# Mutating a Minibinder Against a PRD Domain-Containing Protein

The target was a PRD domain-containing protein from Pasteurella oralis.

Target sequence: MNIQSQLKMLQVRKLIDEQIIEIVFNAQHHLAQHWHVDVNRTQATTLLIHLANSLGRIKRHHCASPLHKDFQTKIQSAVCFPIVLAMHKEILQLIPFPIPANEQSYFLANYYSLLLDQPQILDKLDHAMLNKISR

Starting binder sequence: PSKLVKEFKKVFRKLLAKAIEDDDEEAYEKLQDFYVLALIAMEEPAKSKPSEKYLKNLIKLFKENPGNDAFIEILADFFLNE

The two are predicted to dock like this:
């Protein structure tokens, strides 16, 4: 099932609204254009659907439970973590409301999972981008 | 991908579809959060691969206890800290 059909189903069930759908498509385009993500891979679609669900839950005044500390530690200690964090900060700029810390931890986990699925993204980074991230 | 990882993903999709059909928002949200961590645990370059017997037991426990926080502890213990 493609991302459009999945987002429509969530909208029909009133779990997300049109604003969230727009944010998710903007995030998809950003990942494809700026980070060279293959947004058609299943894990990338899963990440975007989780983002939609997370934003919908935040609007209903709920949020994720704390991310398990062992997952937090593993992700934060990874060599690729500066890139994970950079993706996260850039996508946050597309979201016009505050995101609770527990949800942000799951966003970081998703970007980490994305780099595990598509490690070739790391090969496509240019020197300017790598220098900005590393500093 | 291994047969057991594919089987786990199939079980997850069935449980997710059931939560949507039953209009069980809490189960749906917990399954979505859990799946993020399960993907990391299954795709992480592990120091050792889980045995086929262990993966079958894990899938069975997941079918019986979807979204249980203790299951996340089992994933973390096995795949990340081993």

All structures and outcomes described here were predicted by computation, and none was tested experimentally.

## Variant 1: V5M/E29A/E73Q

In the starting binder, the first baseline, E29 lay against target R57 and formed a salt bridge with R60. Binder E73 hydrogen-bonded to target H68, while V5 had no stable contact. Owing to V5M/E29A/E73Q, the predicted complex weakened greatly. No reliable bound structure emerged, but removing an acid beside two arginines may have contributed.

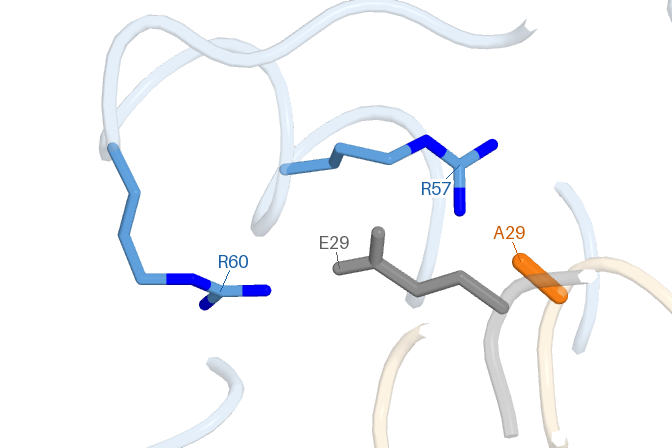
E29A near target R57 and R60, with the old side chain in gray, the new one in orange and target residues in blue. The close-ups each come from a single predicted structure, whose polar contacts are dashed; some don't hold up in repeat predictions, and the text doesn't count them.

## Variant 2: E25R/Y28F/L80Y

Binder E25 touched target L15 and paired with R60. Binder Y28 met target L10 and L15 and hydrogen-bonded to N53, while L80 rested on target D70 and F71. Modelling placed E25R/Y28F/L80Y far below the baseline. Its position on the target was uncertain, and repulsion between the new arginine and target R60 was one possible cause.

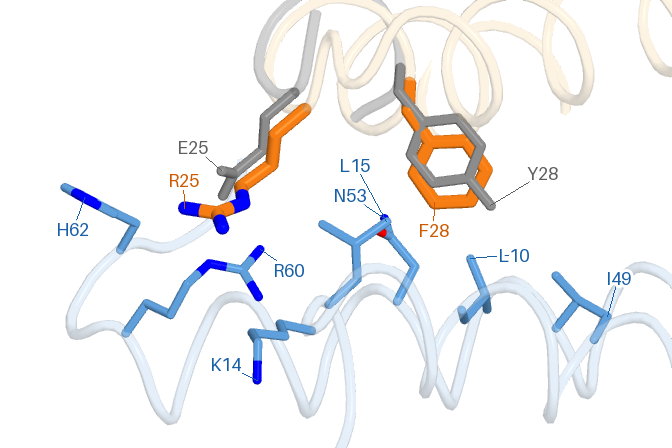
Y28F and E25R with target L10, L15, N53 and R60.

## Variant 3: Y28A/E44A/N81K

This variant truncated binder Y28, which met target L10, L15 and N53, and binder E44, which paired with target K74 and hydrogen-bonded to Y112. Binder N81 had no regular partner. With all three mutations included, the binder was expected to underperform the baseline badly. It could not be placed reliably, leaving the cause unresolved.

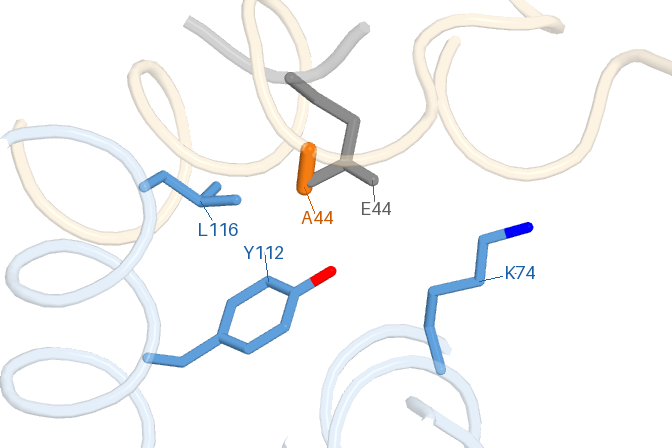
E44A with target K74, Y112 and L116.

## Variant 4: E29D/L37M/E73V

Binder L37 sat among target L67, F71 and Y106, E29 faced target R57 and R60, and E73 bonded to target H68. After E29D/L37M/E73V, the binder was predicted to bind much more loosely, with no well-defined interface. A shorter acid, a more flexible hydrophobic side chain or the missing hydrogen bond could each have mattered.

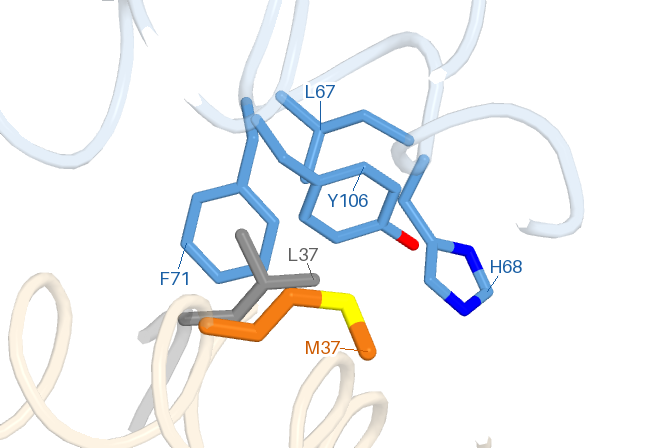
L37M among target L67, H68, F71 and Y106.

## Variant 5: E25F/E43N/E64Q

Of these three binder glutamates, only E25 had steady partners, target L15 and R60. For this binder, E25F/E43N/E64Q helped predicted binding, and the variant became the baseline.

F25 gave up the salt bridge but stayed on target L15, N43 grazed target L116, and Q64 remained free. Binder Q32 newly met target H50 and hydrogen-bonded to N53. A nonpolar ring plausibly suited the target leucine better than a carboxylate had, although its effect was not isolated.

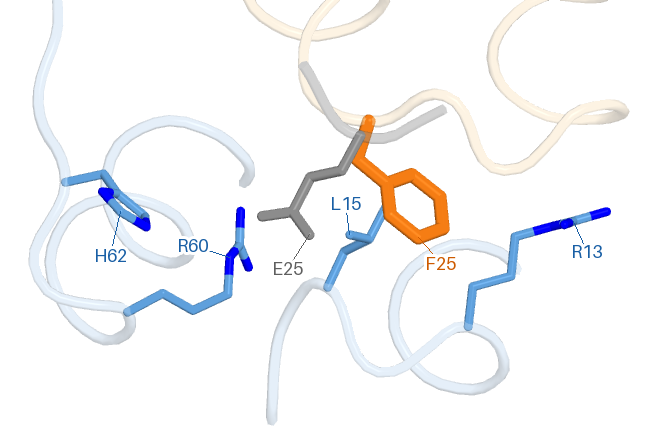
E25F with target R13, L15, R60 and H62.

## Variant 6: D33M/L37V/A76H

Binder D33 hydrogen-bonded to target H50, paired with R57 and touched Y106. Binder L37 met target L67, F71 and Y106, and A76 met target D70. As a result of D33M/L37V/A76H, much predicted affinity was lost.

M33 touched target A64 and Y106 without the polar bonds, V37 reached only target F71, and H76 had no lasting contact. The salt bridge from binder E44 to target K74 also disappeared. Poorer charge pairing and thinner packing probably combined.

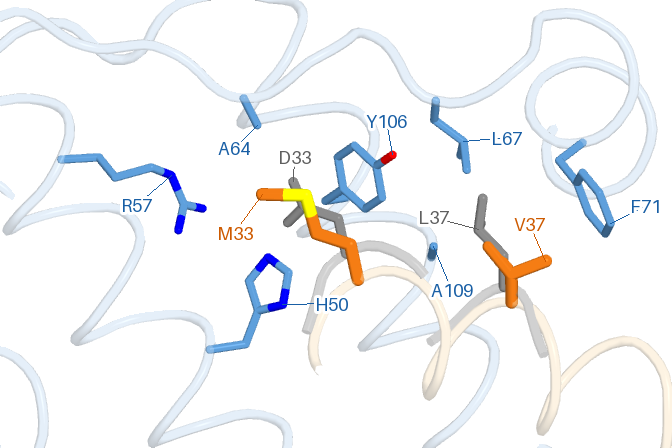
D33M and L37V with target H50, R57, A64, L67, F71 and Y106.

## Variant 7: Y28T/A76Y/L80F

Binder Y28 contacted target L10 and N53, while A76 and L80 in helix 4 touched target D70 and F71, respectively. Owing to Y28T/A76Y/L80F, the modelled complex weakened sharply. No dependable contacts could be read, though two added aromatic rings may have crowded helix 4 against the target.

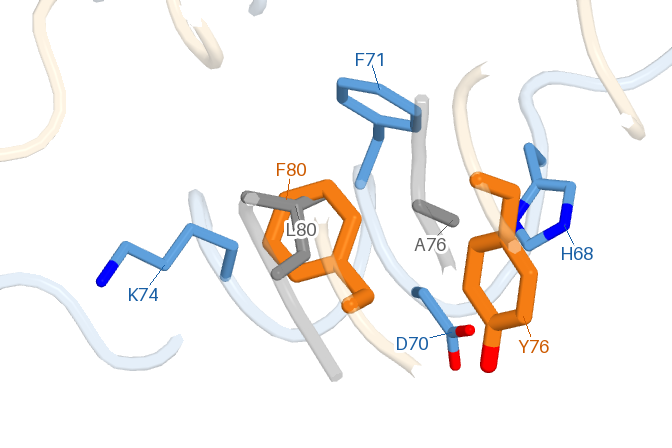
L80F and A76Y, laid onto the earlier design's pose, with target H68, D70, F71 and K74.

## Variant 8: R13Q/Q32Y/N65Q/F79L

Binder Q32 touched target H50 and hydrogen-bonded to N53, whereas binder R13, N65 and F79 had no consistent contacts. Modelling placed R13Q/Q32Y/N65Q/F79L above the baseline, and all four mutations were carried forward.

Y32 lay across target T46, I49 and H50 and hydrogen-bonded to Q6. The binder shifted, bringing F25 onto target M9 and L10, and Y28 onto target M9. Binder I20 left target R13, and Y28 lost its hydrogen bond to target N53. As the only new residue in contact, the broad tyrosine was the likeliest contributor, but it was not tested alone.

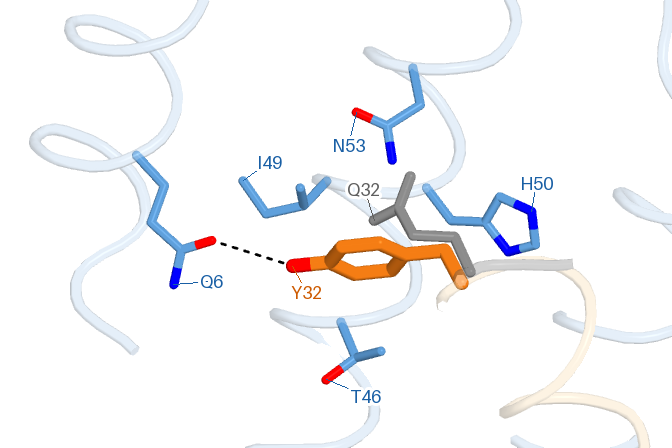
Q32Y with target Q6, T46, I49, H50 and N53.

## Variant 9: Y28R/D33S/I40L/P45E

Binder Y28 touched target M9, L10 and N53, and D33 engaged target H50, R57 and Y106. Binder I40 nestled among target F71, K74, I75, A109 and Y112, while P45 was free. As long as it carried Y28R/D33S/I40L/P45E, the binder was expected to fall far short of the baseline. Its placement was unreliable, possibly because both charge pairing and nonpolar packing were disturbed.

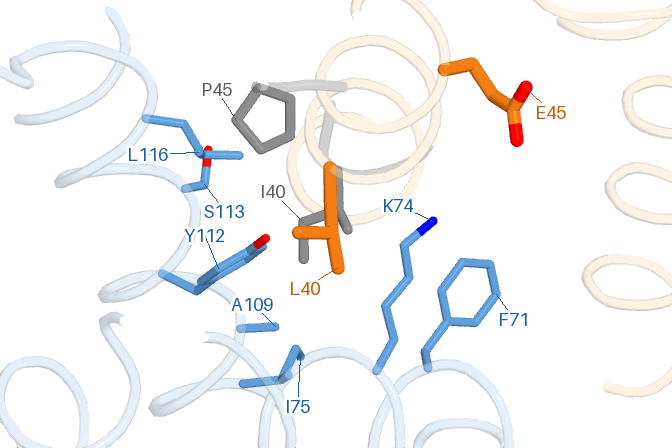
I40L and P45E with target F71, K74, I75, A109 and Y112.

## Variant 10: V5M/K10R/D23G

Binder loop residue D23 formed a salt bridge with target R13, whereas V5 and K10 lacked steady partners. After V5M/K10R/D23G, predicted binding was far looser, and no convincing complex formed. Glycine could not keep the salt bridge, but the contacts did not establish whether this or the helix 1 mutations mattered.

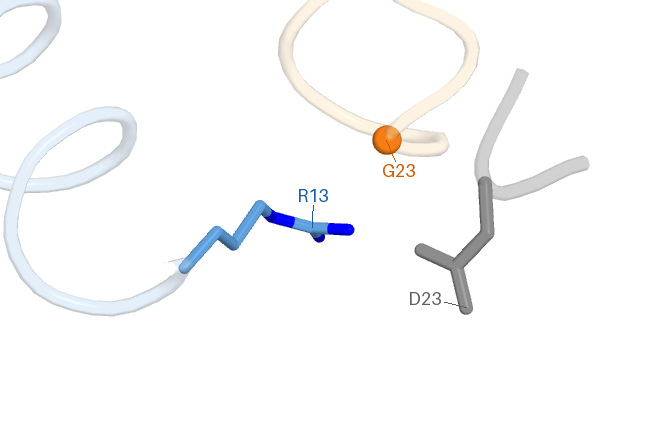
D23G beside target R13.

## Variant 11: K9I/K30S/D33M/Y35L

Binder D33 engaged target H50, R57 and Y106, and Y35 leaned on target T46. Binder K9 and K30 made no stable contact. For this binder, K9I/K30S/D33M/Y35L severely hindered predicted binding. The bound geometry was uncertain, but a second setback involving D33M suggested that the aspartate's polar bonds were valuable.

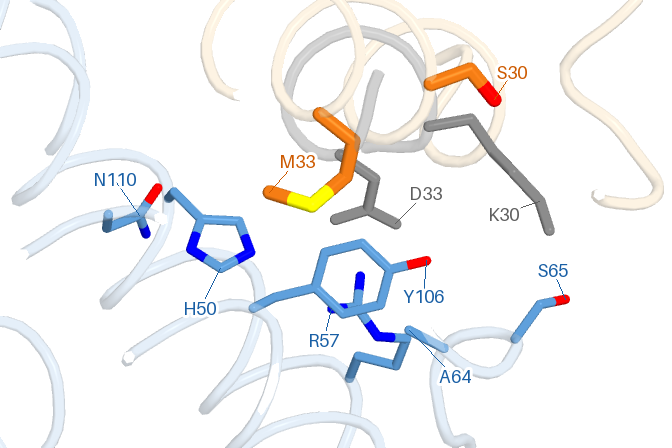
D33M and K30S with target H50, R57, A64 and Y106.

## Variant 12: K9R/E29L/V36I/N43L

Binder E29 touched target N53 and paired with R60, V36 met target A109 and N110, and N43 met target L116. Binder K9 was unengaged. As a result of K9R/E29L/V36I/N43L, computed affinity fell.

R9 gained a salt bridge to target D117, I36 added target H50 and Y106, and L43 kept target L116. However, L29 retained only target N53, and binder F25, I40 and A41 each lost some packing. These losses apparently outweighed the additions.

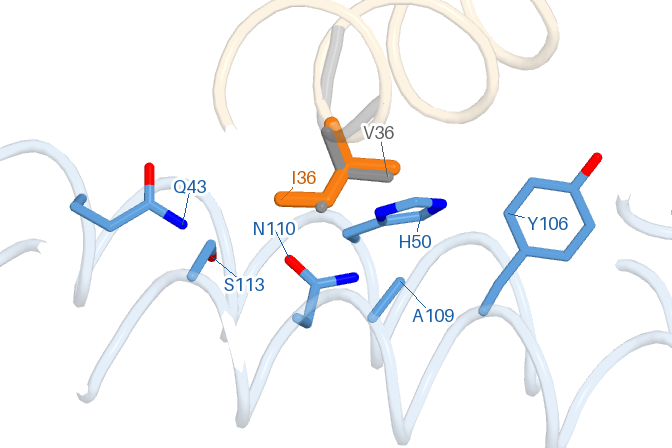
V36I with target H50, Y106, A109 and N110.

## Variant 13: I20V/E29L/D33N/N43P

Binder I20 and N43 touched target M9 and L116, respectively, while E29 and D33 paired with target R60 and R57. Owing to I20V/E29L/D33N/N43P, the predicted complex became much weaker and had no clear arrangement. Neutralizing both acids was a plausible cause, and proline may also have distorted the end of helix 2.

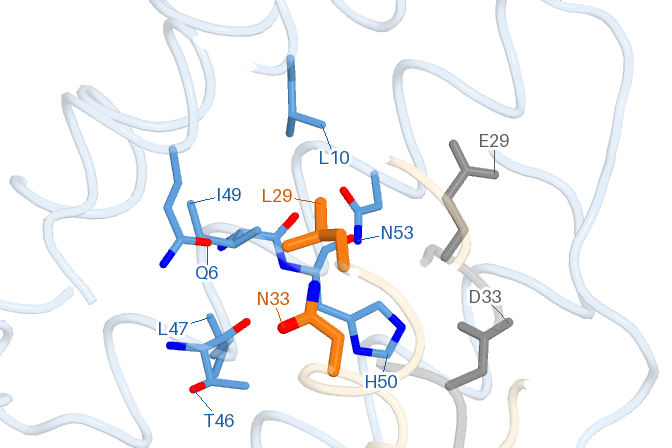
D33N and E29L, laid onto the earlier design's pose, with target T46, I49, H50 and N53.

## Variant 14: D23G/Y28S/V36P/E44A

Binder D23 and E44 paired with target R13 and K74, respectively. Binder Y28 covered target M9, L10 and N53, and V36 met target A109 and N110. Modelling placed D23G/Y28S/V36P/E44A about level with the baseline, which was retained.

G23, S28 and A44 lost their contacts, while P36 kept those of valine. Binder E29 gained a salt bridge to target R57, and L39 settled on target S113. Either these gains compensated, or the lost contacts mattered less than their appearance suggested.

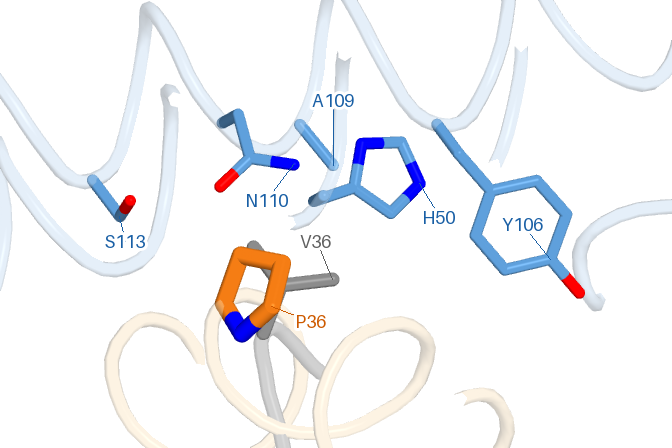
V36P with target H50, Y106, A109, N110 and S113.

## Variant 15: K9S/I20L/N57K

Binder I20 touched target M9, N57 hydrogen-bonded to target D70, and K9 had no regular partner. With K9S/I20L/N57K included, the binder was expected to track the baseline closely, and the mutations were not kept.

L20 added packing and a backbone hydrogen bond with target R13, and K57 paired with target D70. Binder F25 and Y28 drew away from target M9, and F25 from target L10, perhaps cancelling the gains.

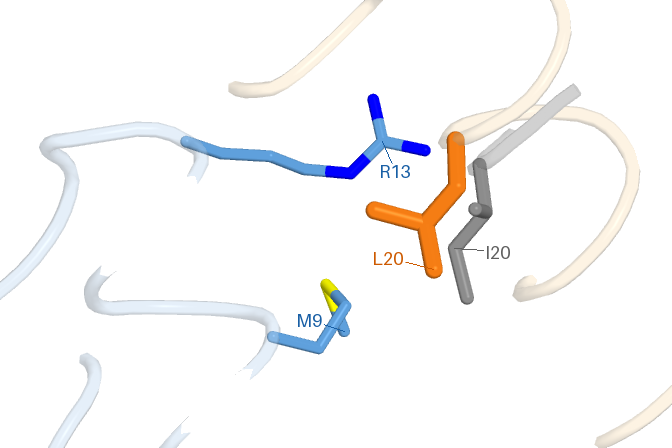
I20L beside target M9 and R13.

## Variant 16: L39I/K56R/G67L

Binder L39 brushed target Q43 and S113, while K56 and G67 had no persistent contacts. After L39I/K56R/G67L, the binder was predicted to bind more tightly and became the baseline.

Of the new residues, only I39 reached the target, skimming S113. Binder I72 and E73 regained target H68, and E44 packed against target K74, while binder I40 and Y54 left that lysine and N57 lost its bond to target D70. The mutated residues' own contacts did not explain the gain, which may have been indirect.

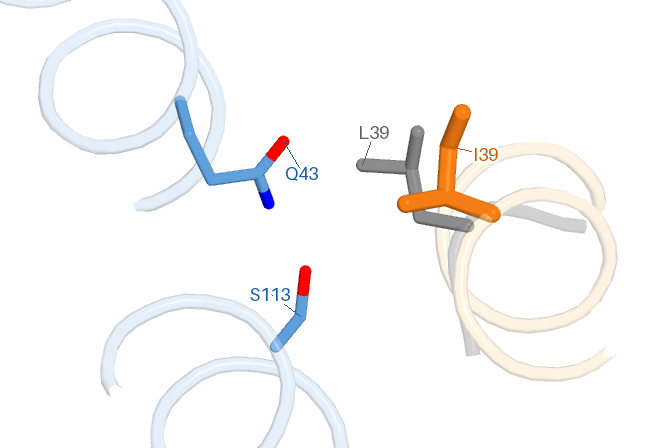
L39I near target Q43 and S113.

## Variant 17: Y28W/Y35V/L37Y/A76E

Binder Y28 contacted target Q6, M9, L10 and N53, and Y35 touched target T46. Binder L37 sat among target L67, F71 and Y106, and A76 met target H68 and D70. For this binder, Y28W/Y35V/L37Y/A76E greatly hindered computed binding. No trustworthy interface remained. The larger rings may have fitted poorly, and E76 may have repelled target D70.

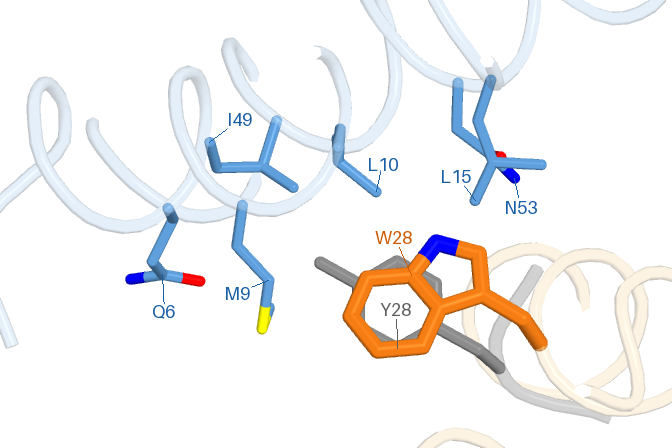
Y28W with target Q6, M9, L10, L15, I49 and N53.

## Variant 18: I20Q/V36P/S48K

Binder I20 touched target M9, V36 met target A109 and N110, and S48 was free. As a result of I20Q/V36P/S48K, predicted affinity declined.

Q20 and P36 kept those contacts, and Q20 added a hydrogen bond to target Q6. Despite further gains along helix 2, binder L37 lost target Y106, and I72 and E73 lost target H68. Loosening on this side may have explained the decline.

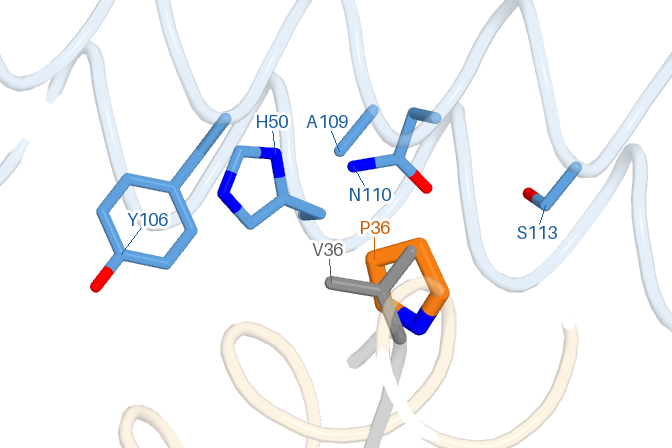
V36P among target H50, Y106, A109, N110 and S113.

## Variant 19: F25E/V36L/E44W

Binder F25 covered target M9, L10, R13 and L15, V36 met target A109 and N110, and E44 bonded to target K74 and Y112. Owing to F25E/V36L/E44W, the modelled complex weakened drastically, leaving the binder's position unresolved. A charge on a largely nonpolar patch, or added bulk at positions 36 and 44, could have been responsible.

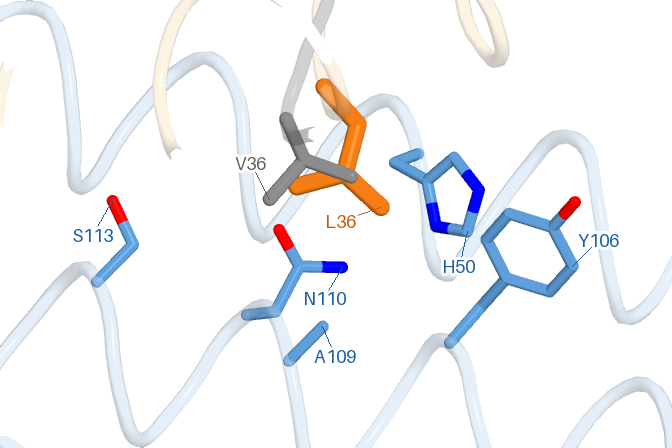
V36L with target H50, Y106, A109, N110 and S113.

## The final design and the target's preferences

The best design was variant 16, which combined E25F/E43N/E64Q, R13Q/Q32Y/N65Q/F79L and L39I/K56R/G67L. It was predicted to bind far better than the starting binder, through a confidently modelled interface.

Final binder sequence: PSKLVKEFKKVFQKLLAKAIEDDDFEAYEKLYDFYVLAIIAMNEPAKSKPSEKYLRNLIKLFKQQPLNDAFIEILADFLLNE

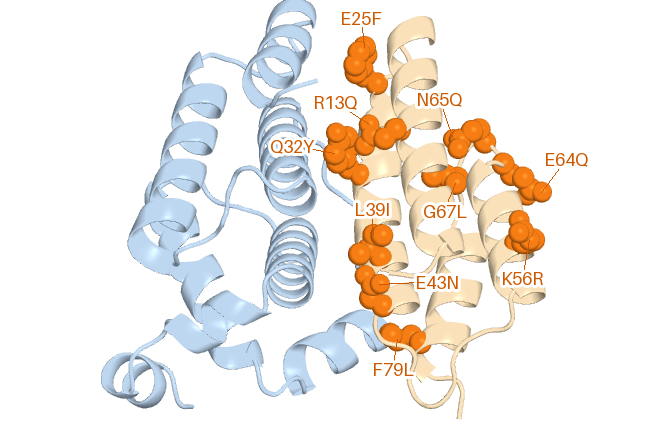
The final complex, with the target in pale blue, the binder in pale orange and side chains that differ from the start as orange spheres.

Because mutations always came in groups, preferences at single positions remained inferences. The predictions favored an interface carried by binder helix 2, with aromatic residues near its start: F25 on target M9, L10 and L15, and Y32 across target T46, I49 and H50. They also favored acids at binder positions 29 and 33, facing target R60, R57 and H50.

Farther along, they favored medium-sized aliphatic residues: V36 against target A109 and N110, L37 among target L67, F71 and Y106, and I40 among target F71, A109 and Y112. Binder helix 4 supported this region, with I72 and E73 at target H68, a small A76, and leucines around target D70 and F71. Binder D23, Y28 and E44 made plausible contacts but were replaceable in one combination.

The predictions disfavored combinations that altered the acids at binder positions 29 or 33, replaced L37 or I40, enlarged V36 or A76, or put a charge at position 25, and added contacts alone did not ensure tighter predicted binding.